Q: What surface of the target does this nanobody cover?

A: The target is an OmpA family protein from Bacillaceae, possibly a single domain of it. The nanobody lies along a strand near the N-terminus and reaches onto a neighbouring helix. All structures here are predicted, and each verdict on binding comes from a computed assessment of the interface, not from measurement.

Q: Here are the sequences, each numbered sequentially, without an antibody numbering scheme.

Target: MLTTDDEEIKIQLPDEILFDHDKSDLKPDAQDTLNELIQSLETLKEDTVIQINGHTDSTGDDQYNMTLSENRAKAIEAYLRQSEKVNHMQISIHGFGETRPIAPNNTEEGKAKNRRVEIVINPK

Starting nanobody: EVQLVESGGGLVQTGDSLRLSCAASGSSEIFDSMAWFRQAPGKQRELVARVWKSGMTMYADFAKVRFTISRDTAKQTVYLQMSSLRPEDTAVYYCAVDLGGRTYWGQGTQVTVSS

In silico complex, binder last:
């Protein structure tokens, strides 16, 4: 449930609830989470702007992680566009790979926090 | 009947940290989501952060850098870690939980941040 339609909102989705390791196809049980997200987005105005930003931890090749994160963001976009109302909103996607950490990459806990998709509503 | 008890509020100085806790009782079911809202004098109640049972989180713009929401499902408890507090964060903070399409609210805990 969103409190204001025009303010920037940041939603974080851990990769592990959406994707298997090194995969960009949505897991079958990701649908429940994404349907909850759709319900929230459907309460917003038609002129809402949505950014879907993919992120990885620092493990592995940086170009591979850029592509993986972009493909993951695309998969989420495709799922969200199944909602007629959300499909009319302005949606963009970006893959950032490992370049935008929110936690240290030197602990497993930090890496898990970095493996995420961020959805930014009405970015400033 | 779901009941919520907030704790951890108080008077602090600018720059301090606080951790709010909210323990829920009266149901053995896992809540669909747990959230923190706040209301400053003369203002409308506003979302601070929400966490779903899936682990998805949502943050208002003012909270996205300085605050962290988390939940302990076994304890039916939601936390709000607040860092770098500012006088503008002065408000009553309310816990809310969603179960089966209903929202249950706590009584609130006062947070006051002095300069």
């Amino acid at each position: 449930m969103l409190t204001t339609d025009d303010e920037e909102i940041k939603i974080q989705l851990p990769d592990e609830i959406l994707f298997d390791h090194d995969k960009s196809d949505l897991k079958p049980d990701a649908q429940d989470t994404l349907n909850e997200l759709i319900q929230s987005l459907e309460t917003l105005k038609e002129d809402t702007v949505i950014q879907i930003n993919g992120h990885t931890d620092s493990t592995g090749d940086d170009q591979y992680n850029m592509t993986l994160s972009e493909n993951r963001a695309k998969a989420i976009e495709a799922y969200l566009r199944q909602s007629e109302k959300v499909n009319h909103m302005q949606i963009s996607i970006h893959g950032f790979g490992e370049t935008r950490p929110i936690a240290p990459n030197n602990t497993e806990e930090g890496k898990a926090k970095n493996r995420r998709v961020e959805i930014v509503i009405n970015p400033k | 009947e779901v009941q919520l008890v907030e704790s951890g509020g108080g008077l602090v100085q600018t720059g301090d940290s606080l951790r709010l806790s909210c323990a829920a009782s009266g149901s053995s079911e896992i809540f669909d989501s747990m959230a923190w809202f706040r209301q400053a004098p003369g203002k409308q109640r506003e979302l601070v952060a929400r966490v779903w049972k899936s682990g998805m989180t949502m943050y208002a713009d003012f909270a996205k850098v300085r605050f962290t929401i988390s939940r302990d499902t076994a304890k039916q408890t939601v936390y709000l870690q607040m860092s770098s507090l500012r006088p503008e964060d002065t408000a009553v903070y309310y816990c809310a939980v969603d179960l089966g399409g209903r929202t249950y609210w706590g009584q609130g805990t006062q947070v006051t941040v002095s300069s």

How do they meet?

A: Mainly through CDR2. The backbones of the binder's T57 and Y59 hydrogen-bond to the target's Q12 and K10, like paired strands in a sheet. Binder M56 nestles among the target's I11, L13, T33 and L37. Every substitution is in the nanobody, and each mutant is compared with the baseline, the best design up to that point.

Q: Take R50L. This CDR2 arginine has no persistent contact with the target. What does leucine do?

A: It is predicted to diminish binding sharply, and no reliable complex emerges. The starting contacts don't explain this, though the arginine may support the binding face indirectly.

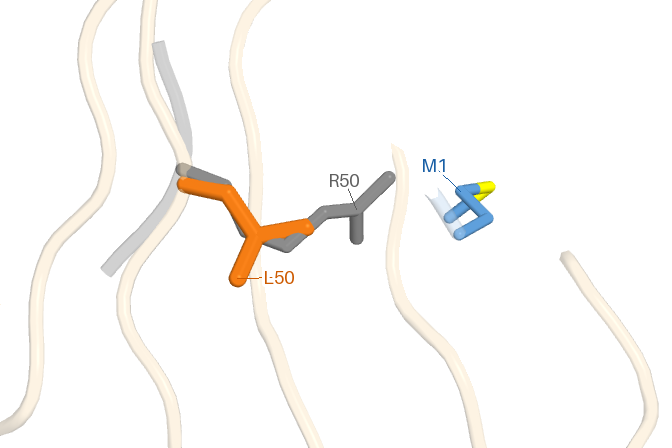
R50L near target M1, with the old side chain gray, the new one orange and target residues blue. Each close-up shows one of several predicted models, with close polar atoms joined by dashes; only those that persist from model to model count as bonds in the text.

Q: What about S54G/T57I/Y59R? S54 rests on the target's helix at T33, and the other two pair with its strand.

A: This mutant is a far poorer predicted binder, with no dependable placement on the target. Looser geometry at the glycine or altered side chains along the paired strand could be responsible, but their effects can't be separated.

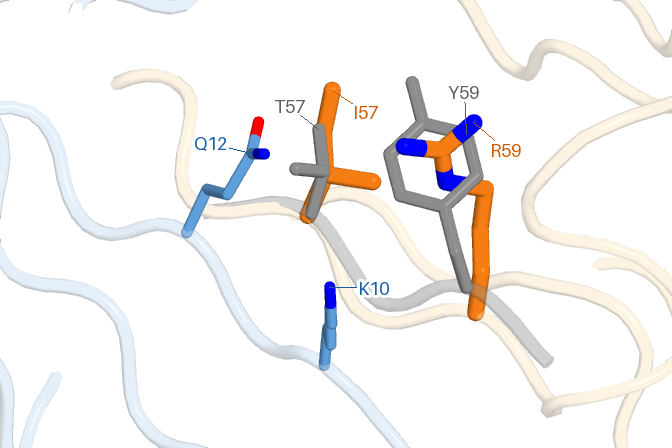
T57I and Y59R with target K10 and Q12.

Q: And M58A/Y59E? M58 lies against the target's L2, I9 and I11, while Y59 makes the backbone bond to K10.

A: The pair is predicted to boost binding and becomes the baseline. A58 packs only against I11, and E59 keeps the backbone bond. The binder's K64 loses its salt bridge to target E8, but the target's N-terminal tail gains partners: binder F37 and R45 engage T4, and R50 hydrogen-bonds to the backbone of M1. Removing methionine's bulk may let the tail settle, although neither substitution is tested alone.

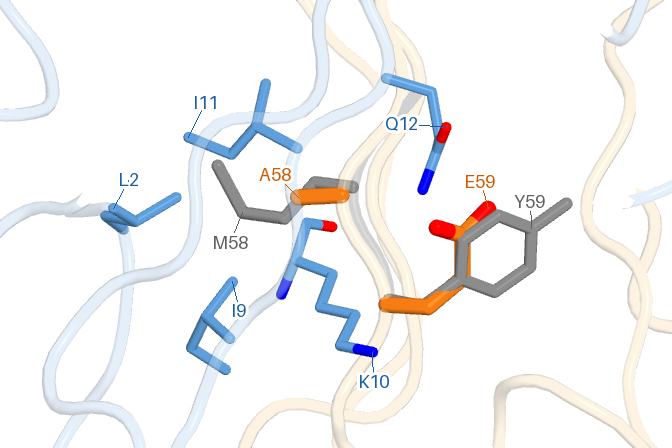
M58A and Y59E with target L2, I9, K10, I11 and Q12.

Q: A58S adds a hydroxyl to the alanine touching target I11. What follows?

A: A much poorer predicted binder. The serine hydrogen-bonds to the backbone of target K10, but binder F37 and R45 let go of T4. A polar group probably suits this hydrophobic patch badly, even when it finds a partner.

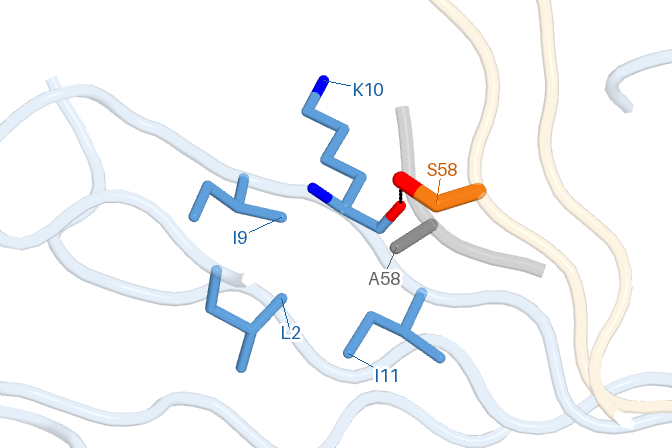
A58S with target L2, I9, K10 and I11.

Q: How does S54G/G55S/A58S fare? In the baseline, S54 touches target T33 and hydrogen-bonds to E36, G55 grazes Q12 and P14, and A58 meets I11.

A: It is predicted to diminish binding greatly, and the docking becomes uncertain. A58S is damaging enough alone, so this says little about the other two substitutions.

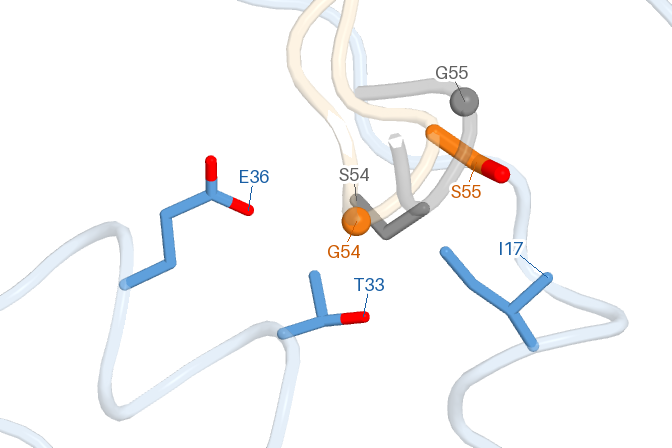
S54G and G55S with target I17, T33 and E36.

Q: Consider R50Y/K53R/T103S. R50 bonds to the backbone of target M1, K53 brushes E36, and T103 in CDR3 has no lasting contact.

A: The mutant is a poorer predicted binder. Y50 keeps the bond and packs against M1, while R53 and S103 add no contact. Binder W52 picks up the target's I11 and S40, but the framework loses its hold on T3 and T4, which may outweigh those gains.

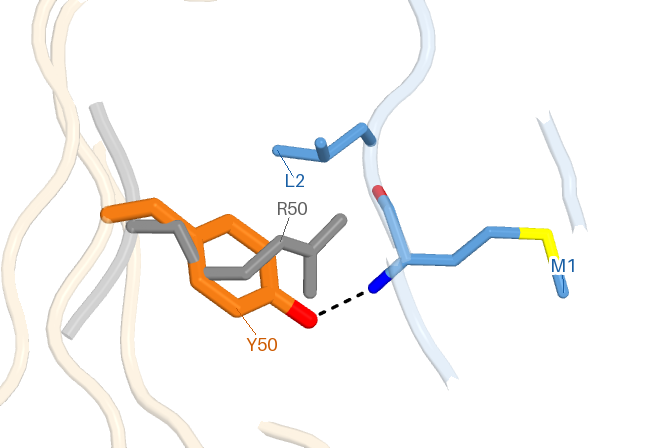
R50Y with target M1 and L2.

Q: A58L puts a larger hydrophobic side chain where alanine touches target I11. What happens?

A: Predicted binding is greatly diminished. The nanobody shifts, leucine only skims the target's L2, I9, K10 and I11, and the contacts with T4 disappear. Since the starting methionine does fit here, leucine's branched, less adaptable shape may matter as well as its bulk.

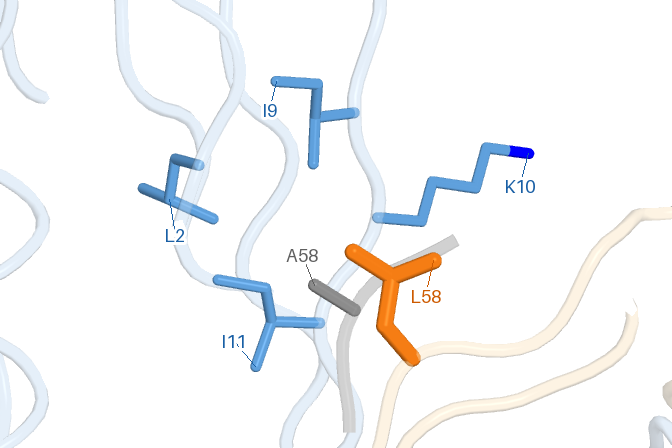
A58L with target L2, I9, K10 and I11.

Q: What of K53Y/A58E/D98Y? K53 is at the edge of target E36, A58 sits on I11, and D98 in CDR3 lightly touches M1.

A: They give a far poorer predicted binder with no trustworthy binding mode. A charge facing the target's isoleucines is a plausible cause, but the two tyrosines may contribute.

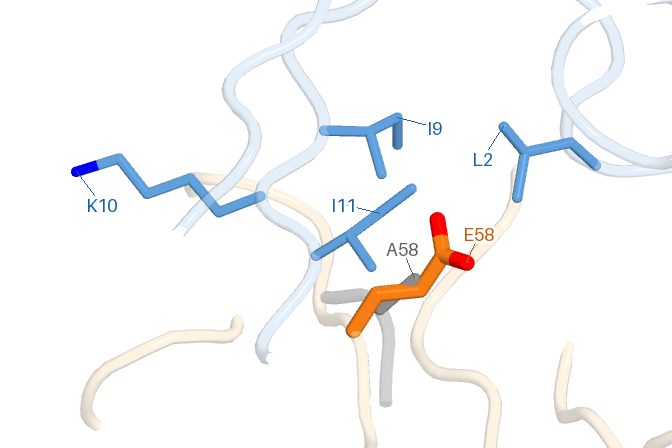
A58E, overlaid on the baseline pose, with target L2, I9, K10 and I11.

Q: T57S removes a methyl group from the residue whose backbone pairs with target Q12. Does that matter?

A: It is predicted to boost binding, so S57 joins A58 and E59 in the baseline. The backbone bond persists and no new contact appears, leaving the gain unexplained.

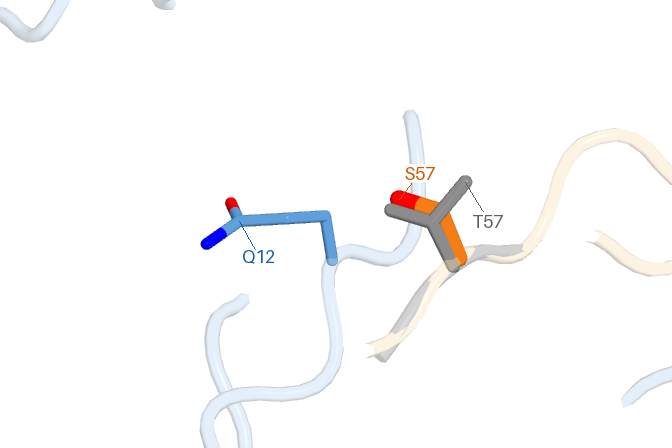
T57S with target Q12.

Q: And S54L/G55S/A58N? S54 leans on target T33, G55 passes close to Q12 and P14, and A58 contacts I11.

A: This is a much poorer predicted binder, and the model can't place it with confidence. Asparagine again brings polarity to the hydrophobic patch, though leucine could also crowd the helix, or serine strain the turn.

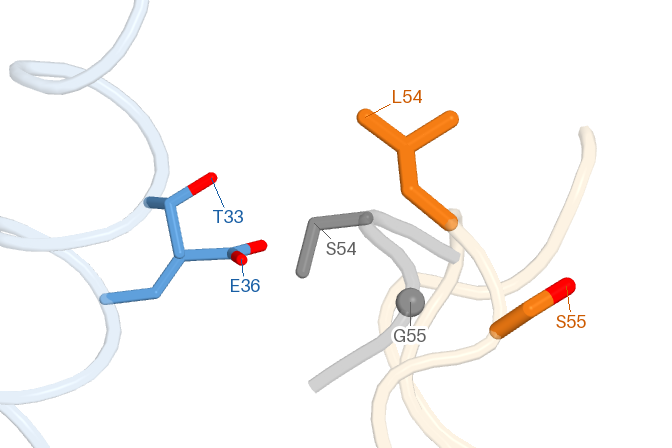
S54L and G55S, overlaid on the baseline pose, with target T33 and E36.

Q: How about D32K/S57T/E59W? The binder's D32, in CDR1, sits near the like-charged E36 of the target. S57 and E59 pair with Q12 and K10.

A: The result is a better predicted binder, and all three substitutions carry forward. K32 packs against E36, replacing a likely repulsion with a complementary charge. T57 and W59 keep the backbone bonds. Binder D61 gives up its backbone bond to target E8 and forms a salt bridge with K10, while binder K64 packs on K10 and bridges to E118. A58's contact with I11 loosens. Better charge matching is a reasonable explanation, but this mutant can't assign the credit.

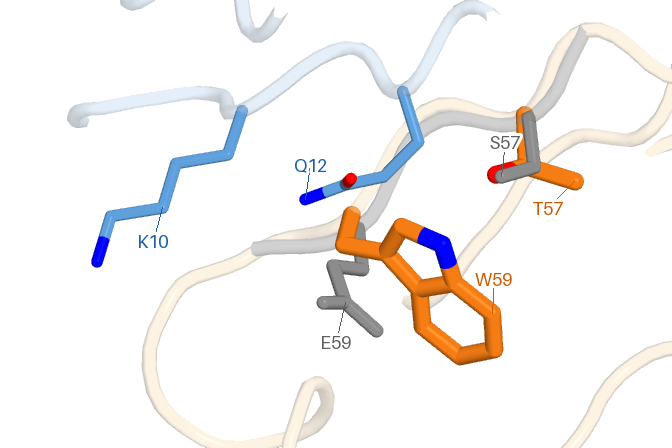
E59W and S57T with target K10 and Q12.

Q: T57Y/A58Y places two aromatics side by side. T57 pairs with target Q12, and A58 now just brushes L2, I9, K10 and I11. What is the outcome?

A: The pair is predicted to diminish binding severely. Y57 keeps the backbone bond and lies against Q12 and P14, and Y58 packs against I9 and I11. However, the nanobody moves, separating its K32 from target E36 and its R45 from T4. The rings seem to gain local contacts at the expense of the overall fit.

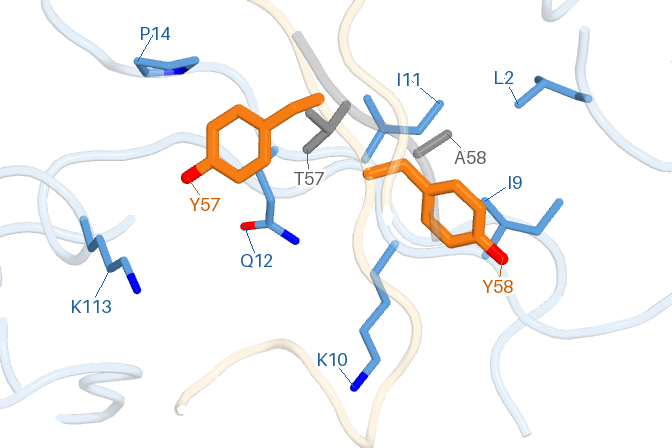
T57Y and A58Y with target L2, I9, K10, I11, Q12, P14 and K113.

Q: What about R50N/T57I, at the residues bonded to the backbones of target M1 and Q12?

A: That mutant is a poorer predicted binder. Both bonds survive, but binder R45 loses target T4 and W52 loses L2, while F37 meets M1. The tail apparently sits less favourably, and either substitution could be the cause.

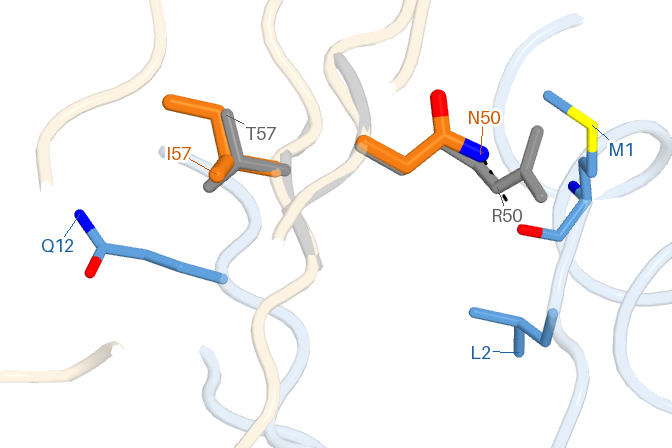
T57I and R50N with target M1, L2 and Q12.

Q: T57A trims the same Q12-paired threonine to alanine. How does it compare?

A: It is predicted to diminish binding. The backbone bond remains, but the salt bridges from binder D61 and K64 to target K10 and E118 are lost. Since serine does well here in an earlier baseline, the hydroxyl may be useful, although no contact shows why.

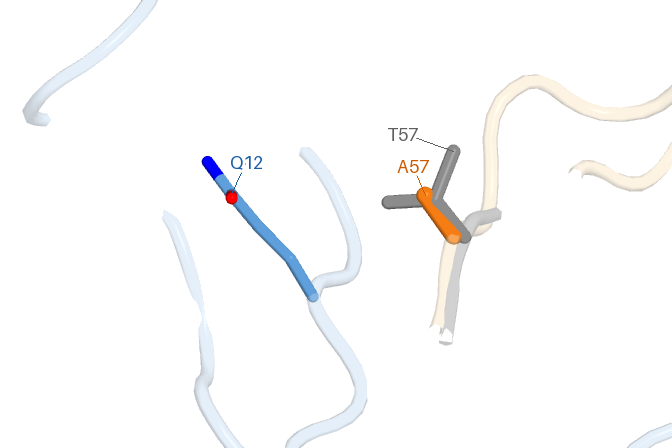
T57A with target Q12.

Q: R50K keeps the positive charge on the residue that bonds to target M1. What does it do?

A: Predicted binding is essentially unchanged, and the baseline keeps arginine. Lysine only grazes M1, and the contacts of binder K32 with target E36 and R45 with T4 lapse without evident cost. Set beside leucine's result, this suggests that a long, positive side chain matters more than that particular hydrogen bond.

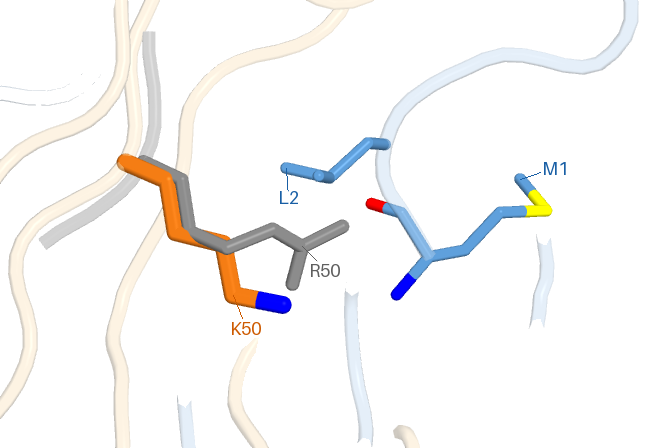
R50K with target M1 and L2.

Q: W59Y restores the starting residue at the position paired with target K10. What is the effect?

A: It makes a poorer predicted binder. The backbone bond holds, and binder D61 and K64 return to target E8, but L47 loses I9 and R45 loses T4. Tryptophan may help position the framework, an indirect effect given that its own main contact is through the backbone.

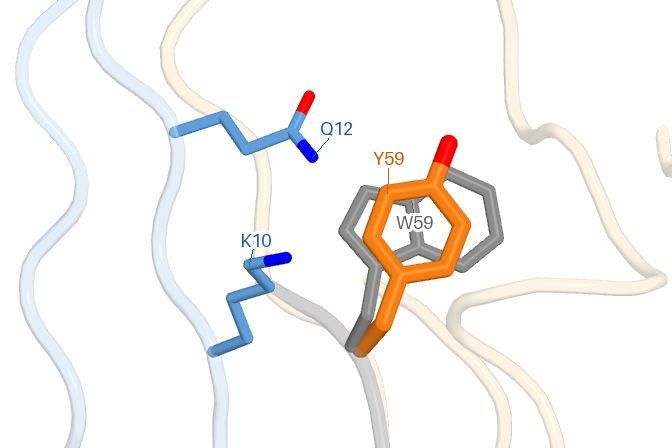
W59Y with target K10 and Q12.

Q: And A58D, where alanine lightly touches the target's L2, I9, K10 and I11?

A: Aspartate is predicted to diminish binding drastically, leaving no convincing complex. Burying a carboxylate among hydrophobic side chains probably costs too much in lost hydration.

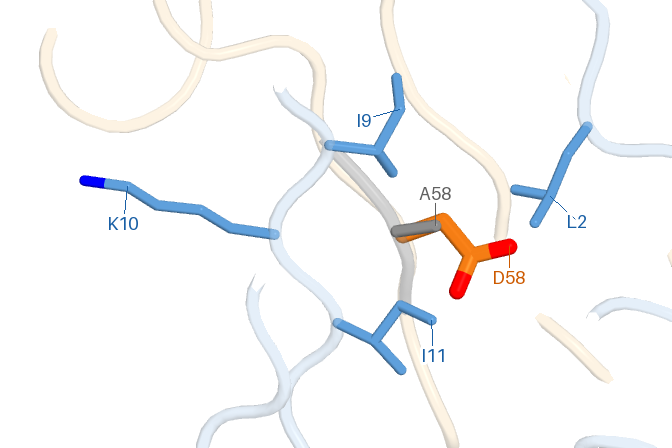
A58D with target L2, I9, K10 and I11.

Q: G55I/A58L enlarges two small residues, one skimming target Q12 and P14, the other the patch around I11. How does it fare?

A: It is a far poorer predicted binder, with no well-defined position on the target. A58L is already harmful alone in an earlier baseline. Isoleucine may also strain a turn suited to glycine, but that isn't tested separately.

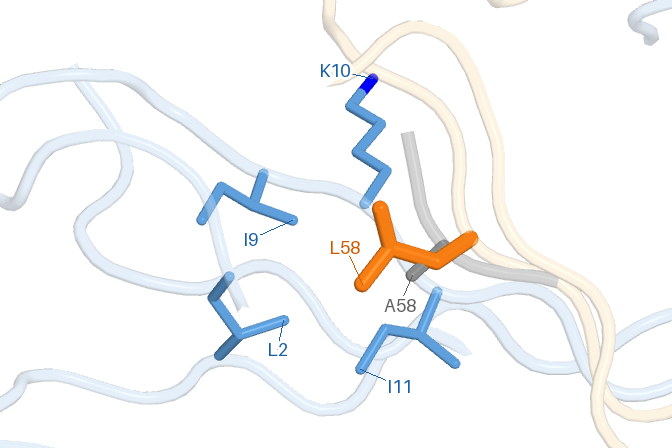
A58L with target L2, I9, K10 and I11.

Q: What about K32F/R50I/S54T? K32 packs on target E36, R50 bonds to M1, and S54 touches T33.

A: Together they are predicted to diminish binding greatly. F32 lies against the target's E36 and Q39, T54 hydrogen-bonds to E36, and I50 packs on M1 without the hydrogen bond. Binder M56 loses target T33, and R45 loses T4. Giving up two positive charges beside an acidic surface may hurt, but no single substitution can be blamed.

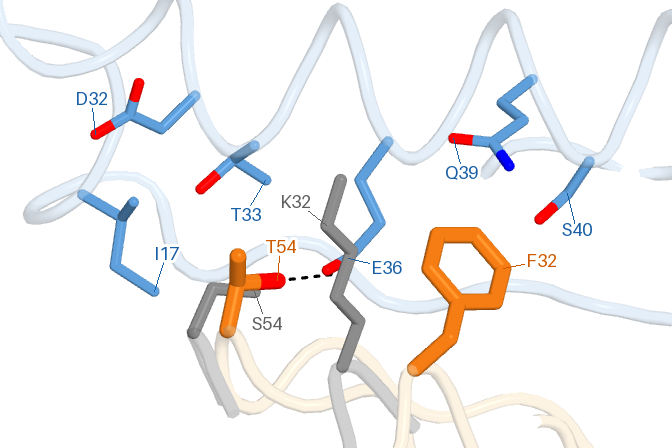
S54T and K32F with target I17, D32, T33, E36, Q39 and S40.

Q: Which design comes out best overall?

A: The baseline reached with D32K/S57T/E59W. Its net difference from the start is D32K/M58A/Y59W, and it is a far better predicted binder, with a confidently modelled interface.

Its sequence: EVQLVESGGGLVQTGDSLRLSCAASGSSEIFKSMAWFRQAPGKQRELVARVWKSGMTAWADFAKVRFTISRDTAKQTVYLQMSSLRPEDTAVYYCAVDLGGRTYWGQGTQVTVSS

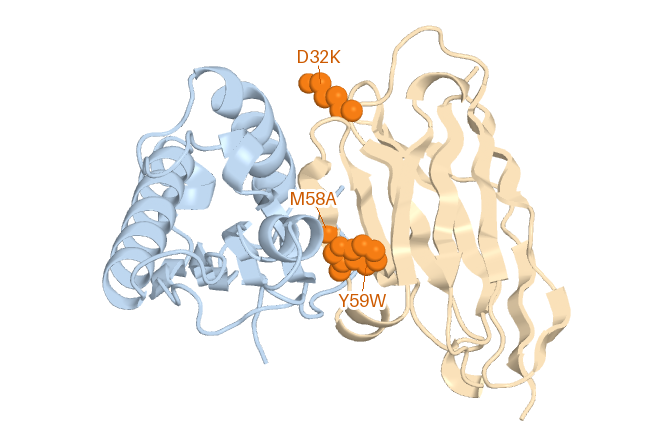
The whole final complex, with the target pale blue, the binder pale orange and side chains that differ from the start as orange spheres.

Q: So what does this target want from a binder?

A: The predictions favor a CDR2 strand whose positions 57 and 59 pair with the backbone of target Q12 and K10. Position 57 does best with serine or threonine, and at 59 tryptophan is preferred to tyrosine. Between them, alanine at 58 suits the target's hydrophobic L2, I9 and I11. The binder's M56, never varied, packs between the strand and the helix. S54 and G55 stay small, though they are only ever changed in combinations.

Around that core, the favored design has a long, positive side chain at 50 near target M1 and lysine at 32 beside target E36. Binder D61 and K64 form salt bridges with target K10 and E118, while F37, R45, W52 and D98 hold the target's N-terminal tail.

The predictions disfavor polar, charged, branched or aromatic residues at 58, and hydrophobic replacements at 50. They also argue against adding local contacts that displace the nanobody from the rest of this surface.